The site on this target, a GreA/GreB family elongation factor from Paenibacillus, poses a problem of mixed chemistry. Greasy leucine, isoleucine and valine side chains sit on its helices among acids and arginines, and a nearby loop adds more positive charge. A binder has to cover the nonpolar surface while living with charges of both signs.

The target sequence: MSHSLHAAAVREEWIRQLLYFDENRYTLMEKLQAYALPERLEMEQLLIRYEQTLEELVAAAEETPPSVVLVGSRVMIRFEDTLDQERFVIALPDGGSLESGSISCLSPVGRALLLSRPGDKVKIRTPEERYEVTVLEHEFAPAVRLPRPIRRTV

The starting design, an 86-residue minibinder that meets the site with two helices: DEVKELKEKIEANKKEIEELKEIAYEILEEIEELEMEIEEEEDEEEKEELKEKVKEPISEFIAVYKAFKYNRRLLLLLKVKLEKAQ

This is the structural model for those sequences.
């Protein structure tokens, strides 16, 4: 029997992400201090919106797939200048590997794609260049699991 | 003594944060168990009943998570106040 991608298991993964960002809050704040002030504020606002989006998704009673790109999403994009297509998995802030085809959600491409929707035209800014991509589709891949923290003893 | 009171509030707040975190992970375990029951259940009527049942611990998690966020912001504020009082 075919079932939609276990909507409840997806909610479990979003809960794990909320806990992950809390566990790593200070490390993330320290990482953001390396950025210049305008960029740093944009990234801080993005993370606030991301957390709020996750809270809303967890609270919703619906079993529909997420409509926006999240950490753990596989995203297909098209570069508008070349029409080349590429696929990325959006990884945690400290994650990402060229070999795995994943990019950190804090990288220039990753943070620009976070919370985007199919059809969106997204501008990418790196130190070296600026270009535009179109989000073609995305799929949340719940097989990406966050580590479970060690339970404290009583 | 303002410094002593702030240190006591900081310690109490740290303790509350850890308790909330433990509760959040206990709720997550409950959700995981219900999700497994939903996956294993073949009767559609029973499956829908389980899906309704899991809504309560999800709601509880959100409430605990919001309390956790509030207490973390309060901890930051208390630490700033302590630094200024010293």
């Amino acid at each position: 029997m075919s079932h939609s991608l276990h909507a409840a298991a997806v909610r479990e993964e979003w809960i794990r992400q909320l806990l992950y960002f809390d566990e790593n809050r200070y490390t993330l704040m320290e990482k953001l201090q390396a950025y210049a002030l305008p960029e740093r504020l944009e990234m801080e606002q993005l993370l606030i919106r991301y957390e709020q989006t996750l809270e809303e998704l967890v609270a919703a009673a619906e079993e529909t797939p997420p409509s926006v790109v999240l950490v753990g999403s596989r995203v297909m994009i098209r570069f508008e200048d070349t029409l080349d297509q590429e696929r990325f998995v959006i990884a945690l802030p400290d994650g990402g590997s060229l070999e795995s085809g994943s990019i950190s959600c804090l990288s220039p491409v990753g943070r620009a794609l976070l919370l985007s929707r199919p059809g969106d035209k997204v501008k990418i800014r790196t130190p070296e260049e600026r270009y535009e991509v179109t989000v073609l589709e995305h799929e949340f891949a719940p097989a990406v699991r966050l580590p479970r923290p060690i339970r404290r003893t009583v | 003594d303002e410094v002593k009171e702030l240190k006591e509030k900081i310690e109490a707040n740290k303790k509350e944060i850890e308790e909330l975190k433990e509760i959040a992970y206990e709720i997550l375990e409950e959700i995981e168990e219900l999700e497994m029951e939903i996956e294993e259940e073949e009767d559609e009527e029973e499956k829908e009943e389980l899906k309704e049942k899991v809504k309560e611990p999800i709601s509880e998690f959100i409430a605990v998570y919001k309390a956790f966020k509030y207490n973390r912001r309060l901890l930051l504020l208390l630490k700033v106040k302590l630094e200024k009082a010293q």

All structures and binding outcomes here are computational estimates, and none has been measured. Each mutant carries one substitution in the binder and is compared with the template, the best design up to that point.

What does E29L do on the binder's first helix?

Prediction: Computed binding stays about the same. The glutamate forms salt bridges with R148 and R151 in the target's loop, whereas leucine only grazes R148. Those bridges seem to contribute little on balance, and the starting design remains the template.

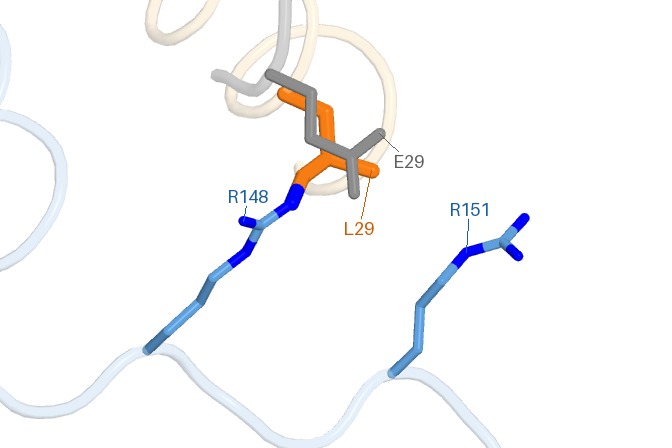
E29L beside target R148 and R151, with the old side chain gray, the new one orange and target residues blue. In every panel, a dashed line is a polar contact in that particular model; some don't hold up in repeat predictions, and the text doesn't count them.

How does the charge reversal E39K fare?

Prediction: There is no appreciable gain or loss. Neither side chain holds a steady contact with the target from this first-helix position, which may be why either charge is tolerated. Binder E35 comes near the like-charged target E63, at no evident cost.

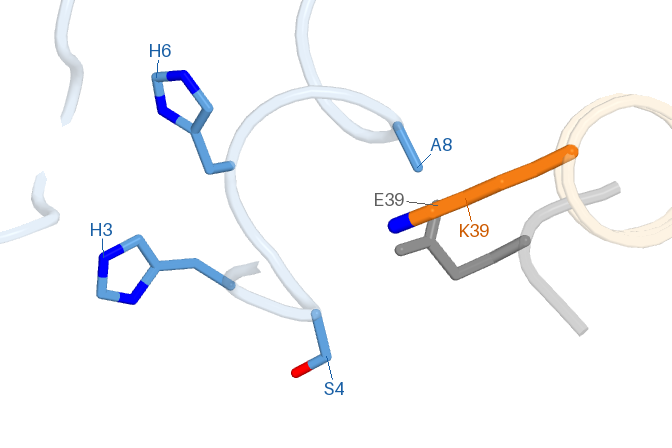
E39K with target H3, S4, H6 and A8.

What happens with K69R, on the second helix?

Prediction: Computed binding holds level. Lysine bridges to target E51 and E55; arginine keeps the E55 bridge and leans against D22. Binder Y65 also trades its contact with E51 for one with D22. Either long, positive side chain appears to suit this acidic patch.

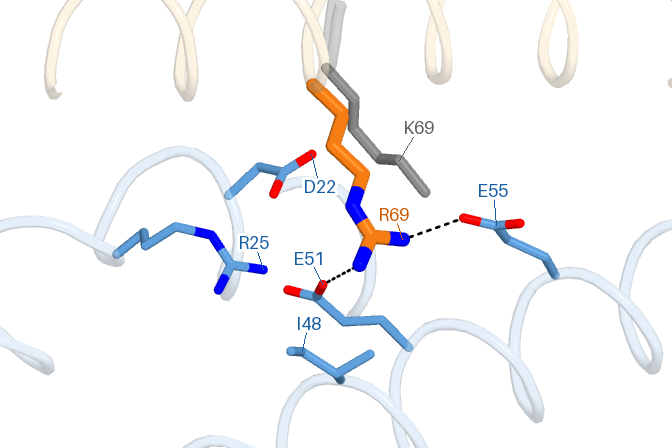
K69R with target D22, R25, I48, E51 and E55.

What about shortening an acid with E29D?

Prediction: The mutant is on a par with the template. Aspartate, though a carbon shorter, retains the salt bridges to target R148 and R151 and rests against R151.

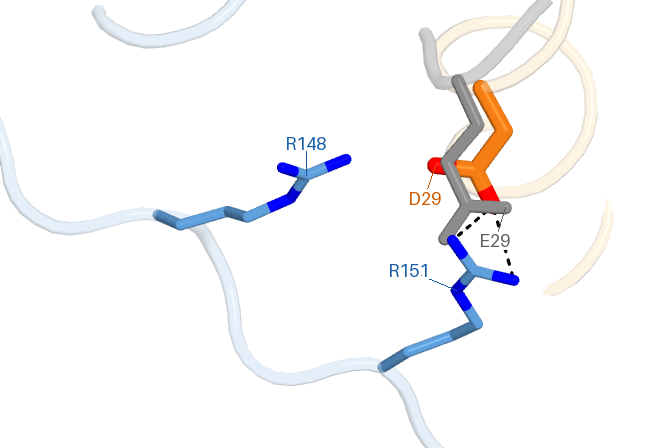
E29D with target R148 and R151.

What comes of adding a hydroxyl with F61Y?

Prediction: It is predicted to weaken binding. In the template, this second-helix phenylalanine lies on target I15, L18 and L19. The mutant cannot be placed reliably on the target, so its contacts are unknown, but a hydroxyl may be hard to fit or hydrogen-bond on so greasy a patch.

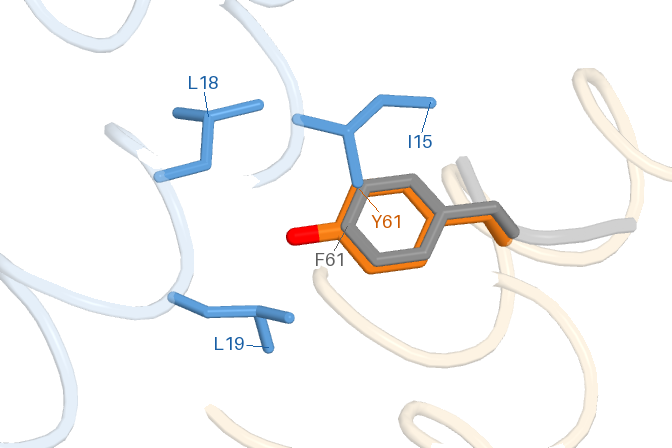
F61Y with target I15, L18 and L19.

And the neutral amide of E29N?

Prediction: Computed binding is essentially unchanged. The bridges to target R148 and R151 disappear, and asparagine finds no lasting partner. With leucine, aspartate and asparagine all tolerated, binder position 29 does not seem to need its charge in this template.

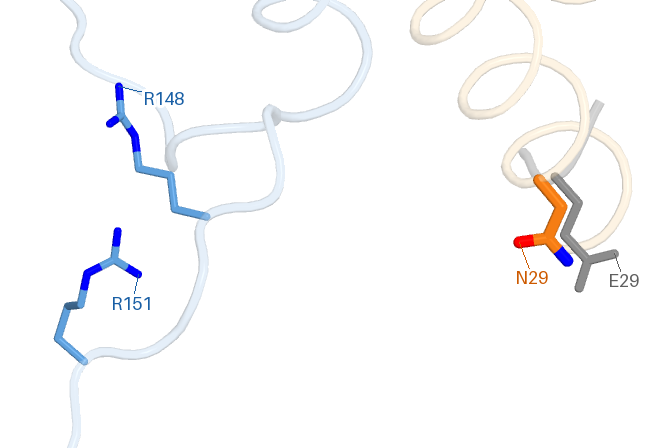
E29N with target R148 and R151.

How does Y65I affect the second helix's fit?

Prediction: Computed binding goes down. Tyrosine lies against target L18, E51 and E55 and hydrogen-bonds to E51. The mutant's placement is uncertain, but isoleucine lacks both the ring and the hydroxyl, which suggests that nonpolar character alone is not enough here.

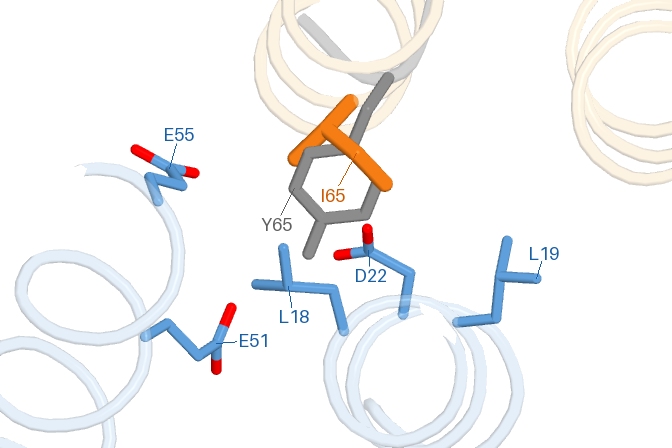
Y65I with target L18, L19, D22, E51 and E55.

What follows from K69H?

Prediction: This is a predicted loss. The lysine's bridges to target E51 and E55 have no known replacement, since no dependable binding arrangement emerges. Histidine is shorter than lysine or arginine and mostly uncharged at neutral pH, so reach, charge or both probably matter.

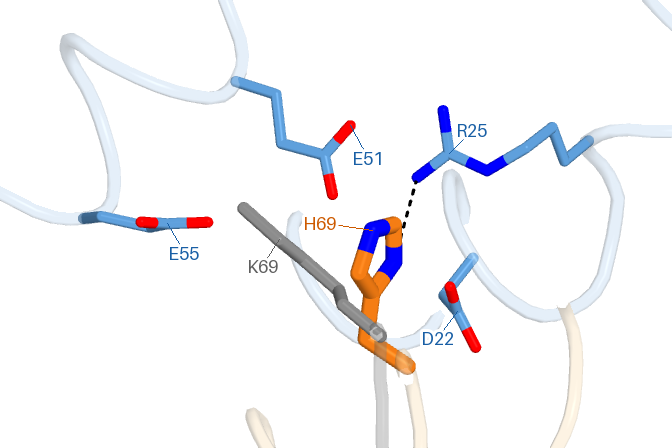
K69H with target D22, R25, E51 and E55.

What is the effect of R73K?

Prediction: Computed binding hardly moves. The positive charge is preserved, and neither arginine nor lysine engages the target consistently from this point on the second helix.

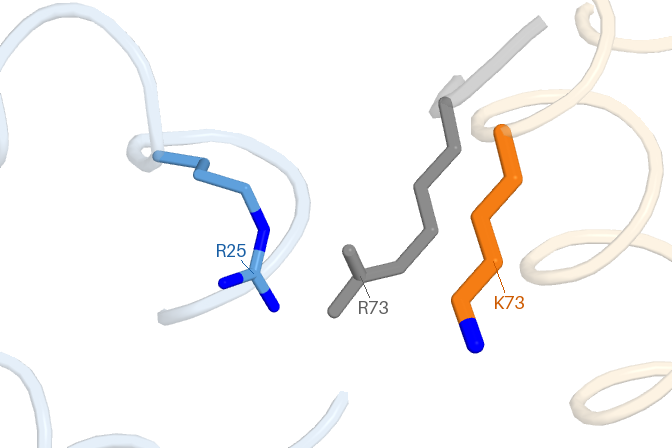
R73K with target R25.

Back on the first helix, what does Y25Q do?

Prediction: The substitution brings a predicted loss. Tyrosine rests on target L19 and P149, spanning a helix and the loop. With glutamine the modelled complex is too uncertain to read; a flexible amide is plausibly a poor stand-in for a flat ring on these nonpolar partners.

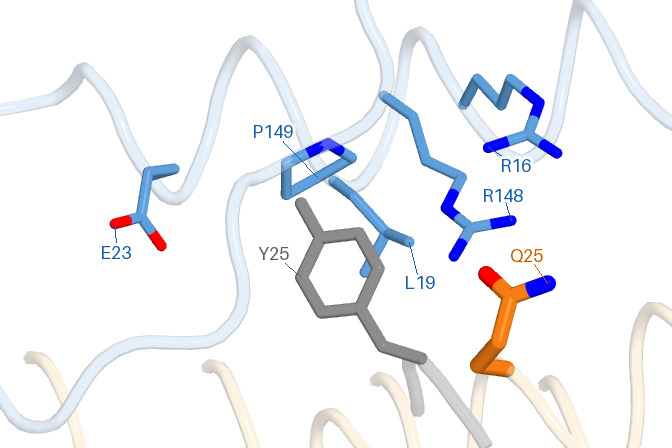
Y25Q with target R16, L19, E23, R148 and P149.

What about a larger side chain, L28Y?

Prediction: Computed binding is about even. Leucine touches target I15 and R16; tyrosine keeps both, extends to L19 and P149, and hydrogen-bonds to R16. Meanwhile binder F61 loses touch with target L18, and binder Y65 no longer lies against target E51. These shifts may offset the added contacts.

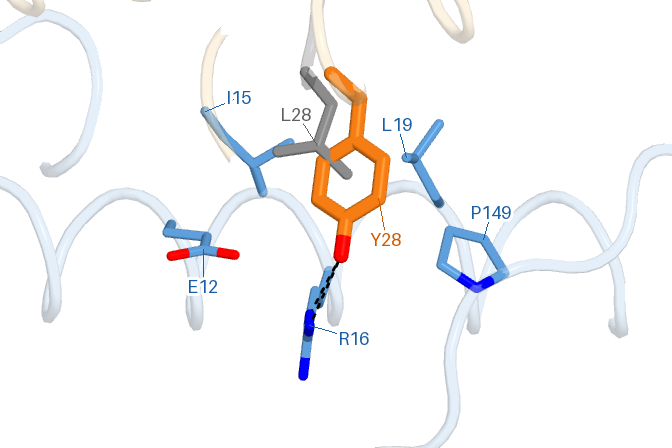
L28Y with target E12, I15, R16, L19 and P149.

How does Y65N compare with the template?

Prediction: It is predicted to weaken binding. Here too the mutant has no trustworthy placement. Asparagine can hydrogen-bond, but is probably too short to cover target L18 and reach E51 as tyrosine does. Together with isoleucine, it suggests a need for tyrosine's mix of size, ring and hydroxyl.

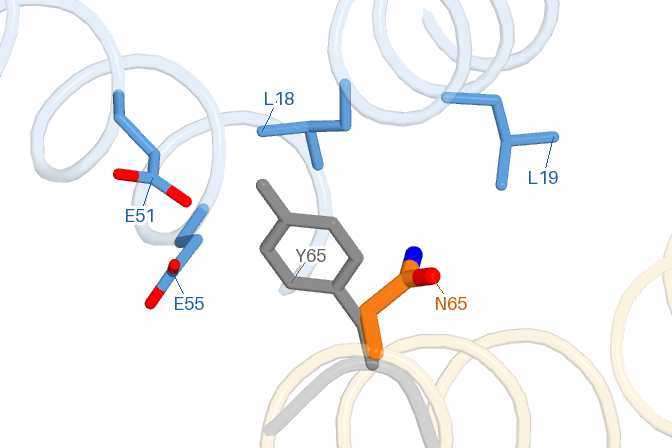
Y65N laid onto the earlier design's pose, with target L18, L19, E51 and E55.

What happens with F68K, a turn further along that helix?

Prediction: The result is a large predicted gain. Phenylalanine sits against target D22, offering a nonpolar ring to an acid. Lysine forms salt bridges with both D22 and E23, while binder Y65 and R72 pick up contacts with D22. Matching the charge of this acidic pair is the likely reason, and F68K is carried into the template.

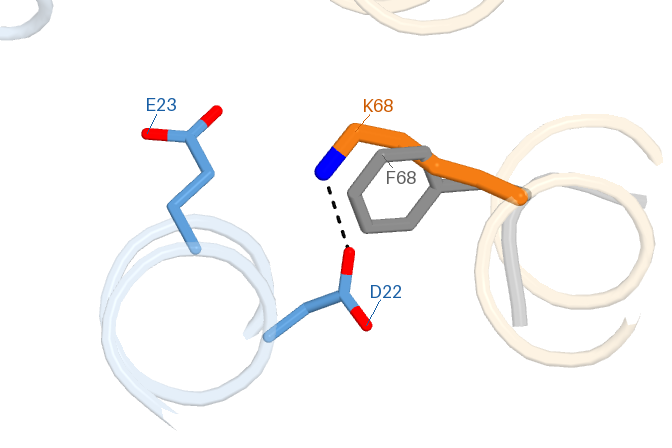
F68K with target D22 and E23.

What does E35T do on the first helix?

Prediction: Computed binding goes up. Glutamate bridges to target R11 but also lies near the acids E12 and E63. Threonine nestles against target H6, A8 and A9, with a backbone hydrogen bond to H6 and another hydrogen bond to E12. Elsewhere, binder K21 gains a bridge to target E23, and binder E29 bridges to target R148 and R151. Less repulsion and a closer fit probably outweigh the lost R11 bridge. The template is now F68K/E35T.

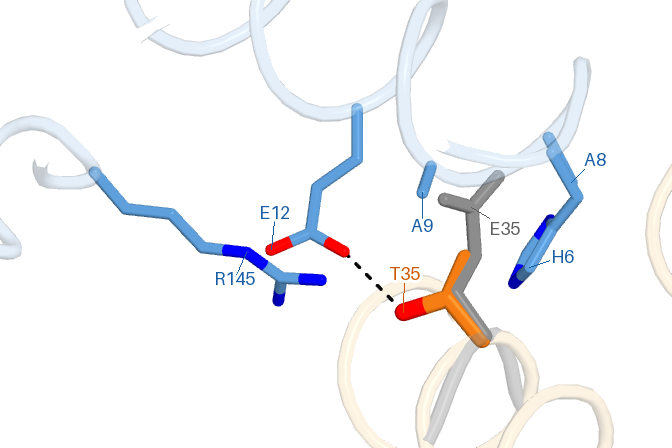
E35T, with the old binder laid onto the new pose, beside target H6, A8, A9, E12 and R145.

What comes of trimming a side chain with I38A?

Prediction: Computed binding goes down sharply. Isoleucine rests against target H6, while alanine has no stable contact. Further along the same helix, binder E29 and E32 lose their bridges to target R148, and E32 parts from target R16. The isoleucine may help seat the whole first helix.

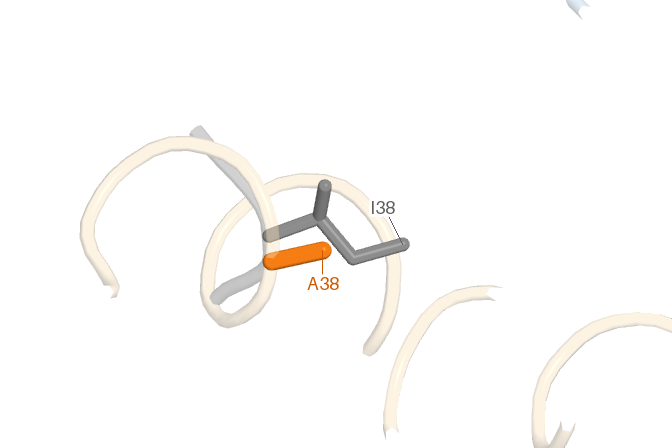
I38A, with the old binder laid onto the new pose and no target residue close enough to be drawn.

How does K51F, on the second helix, fare?

Prediction: It gives a predicted loss. In the current template the lysine has no steady target partner, and phenylalanine adds contacts with target S4, A7, A8 and E63. However, binder T35, I38 and E39 all lose their close fit against target H6. The ring may disturb a more useful arrangement around that histidine.

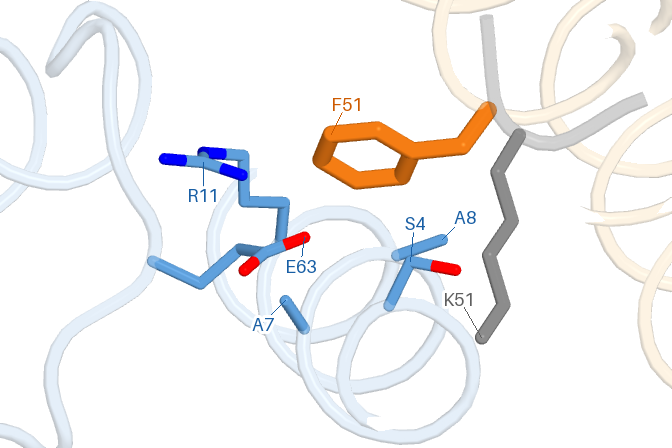
K51F with target S4, A7, A8, R11 and E63.

What is the effect of I31Y on the first helix?

Prediction: The mutant is predicted to bind more weakly. Isoleucine lies against target E12. Tyrosine keeps that contact, leans on R11, and hydrogen-bonds to R11 and the backbone of A8. Yet binder T35 no longer rests on target H6, and binder E29 and E32 lose contacts with target R148 and R16, respectively. The extra bulk may shift the helix.

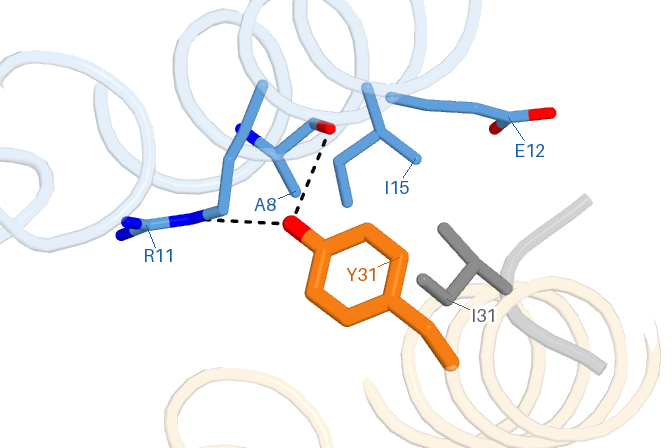
I31Y with target A8, R11, E12 and I15.

What does R72M do on the second helix?

Prediction: Computed binding is much as before. Arginine bridges to target D22 but also presses against the like-charged R25; methionine holds on to neither. Losing an attraction and a repulsion together may roughly cancel. Binder E29 also drops its bridges to the target's loop, with no net penalty. The template keeps R72.

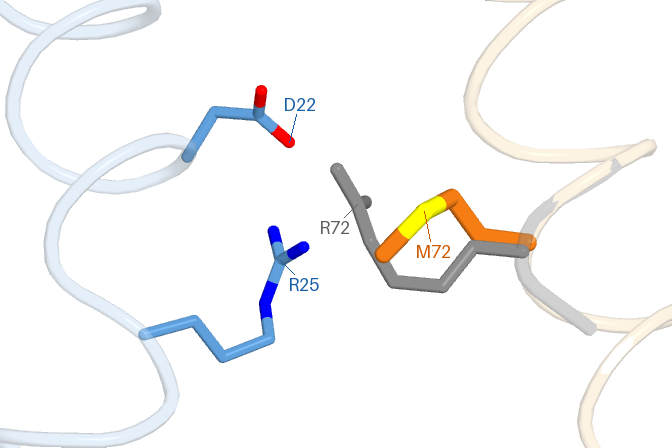
R72M with target D22 and R25.

The best design overall is F68K/E35T, with a confidently modelled interface and a large predicted gain over the start.

Its sequence: DEVKELKEKIEANKKEIEELKEIAYEILEEIEELTMEIEEEEDEEEKEELKEKVKEPISEFIAVYKAKKYNRRLLLLLKVKLEKAQ

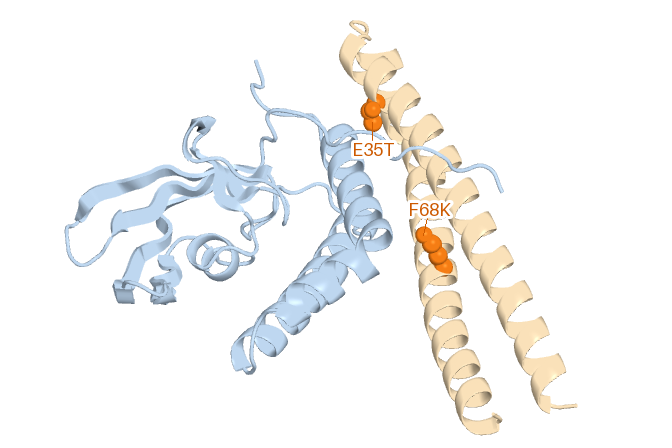
The whole final complex, with the target pale blue, the binder pale orange and side chains that differ from the start shown as orange spheres.

So what does this target want from a binder?

The predictions favor an aromatic center: binder F61 on target I15 and L19, binder Y25 on target L19 and P149, and binder Y65 spanning target L18 and E51. Beside it they favor long, positive side chains, with lysine at binder position 68 facing target D22 and E23, and lysine or arginine at 69 facing target E55. Near target H6, they favor small, neutral threonine at binder position 35 and isoleucine at 38. Binder positions 28, 29, 39, 72 and 73 tolerate the substitutions tried, in the templates where they were made.

The computed outcomes argue against an acid at binder position 35, a hydroxyl on ring 61, giving up the rings at 25 or 65, histidine at 69 and alanine at 38. They also discourage tyrosine at 31 and phenylalanine at 51, where new contacts come at the expense of the existing fit around target H6.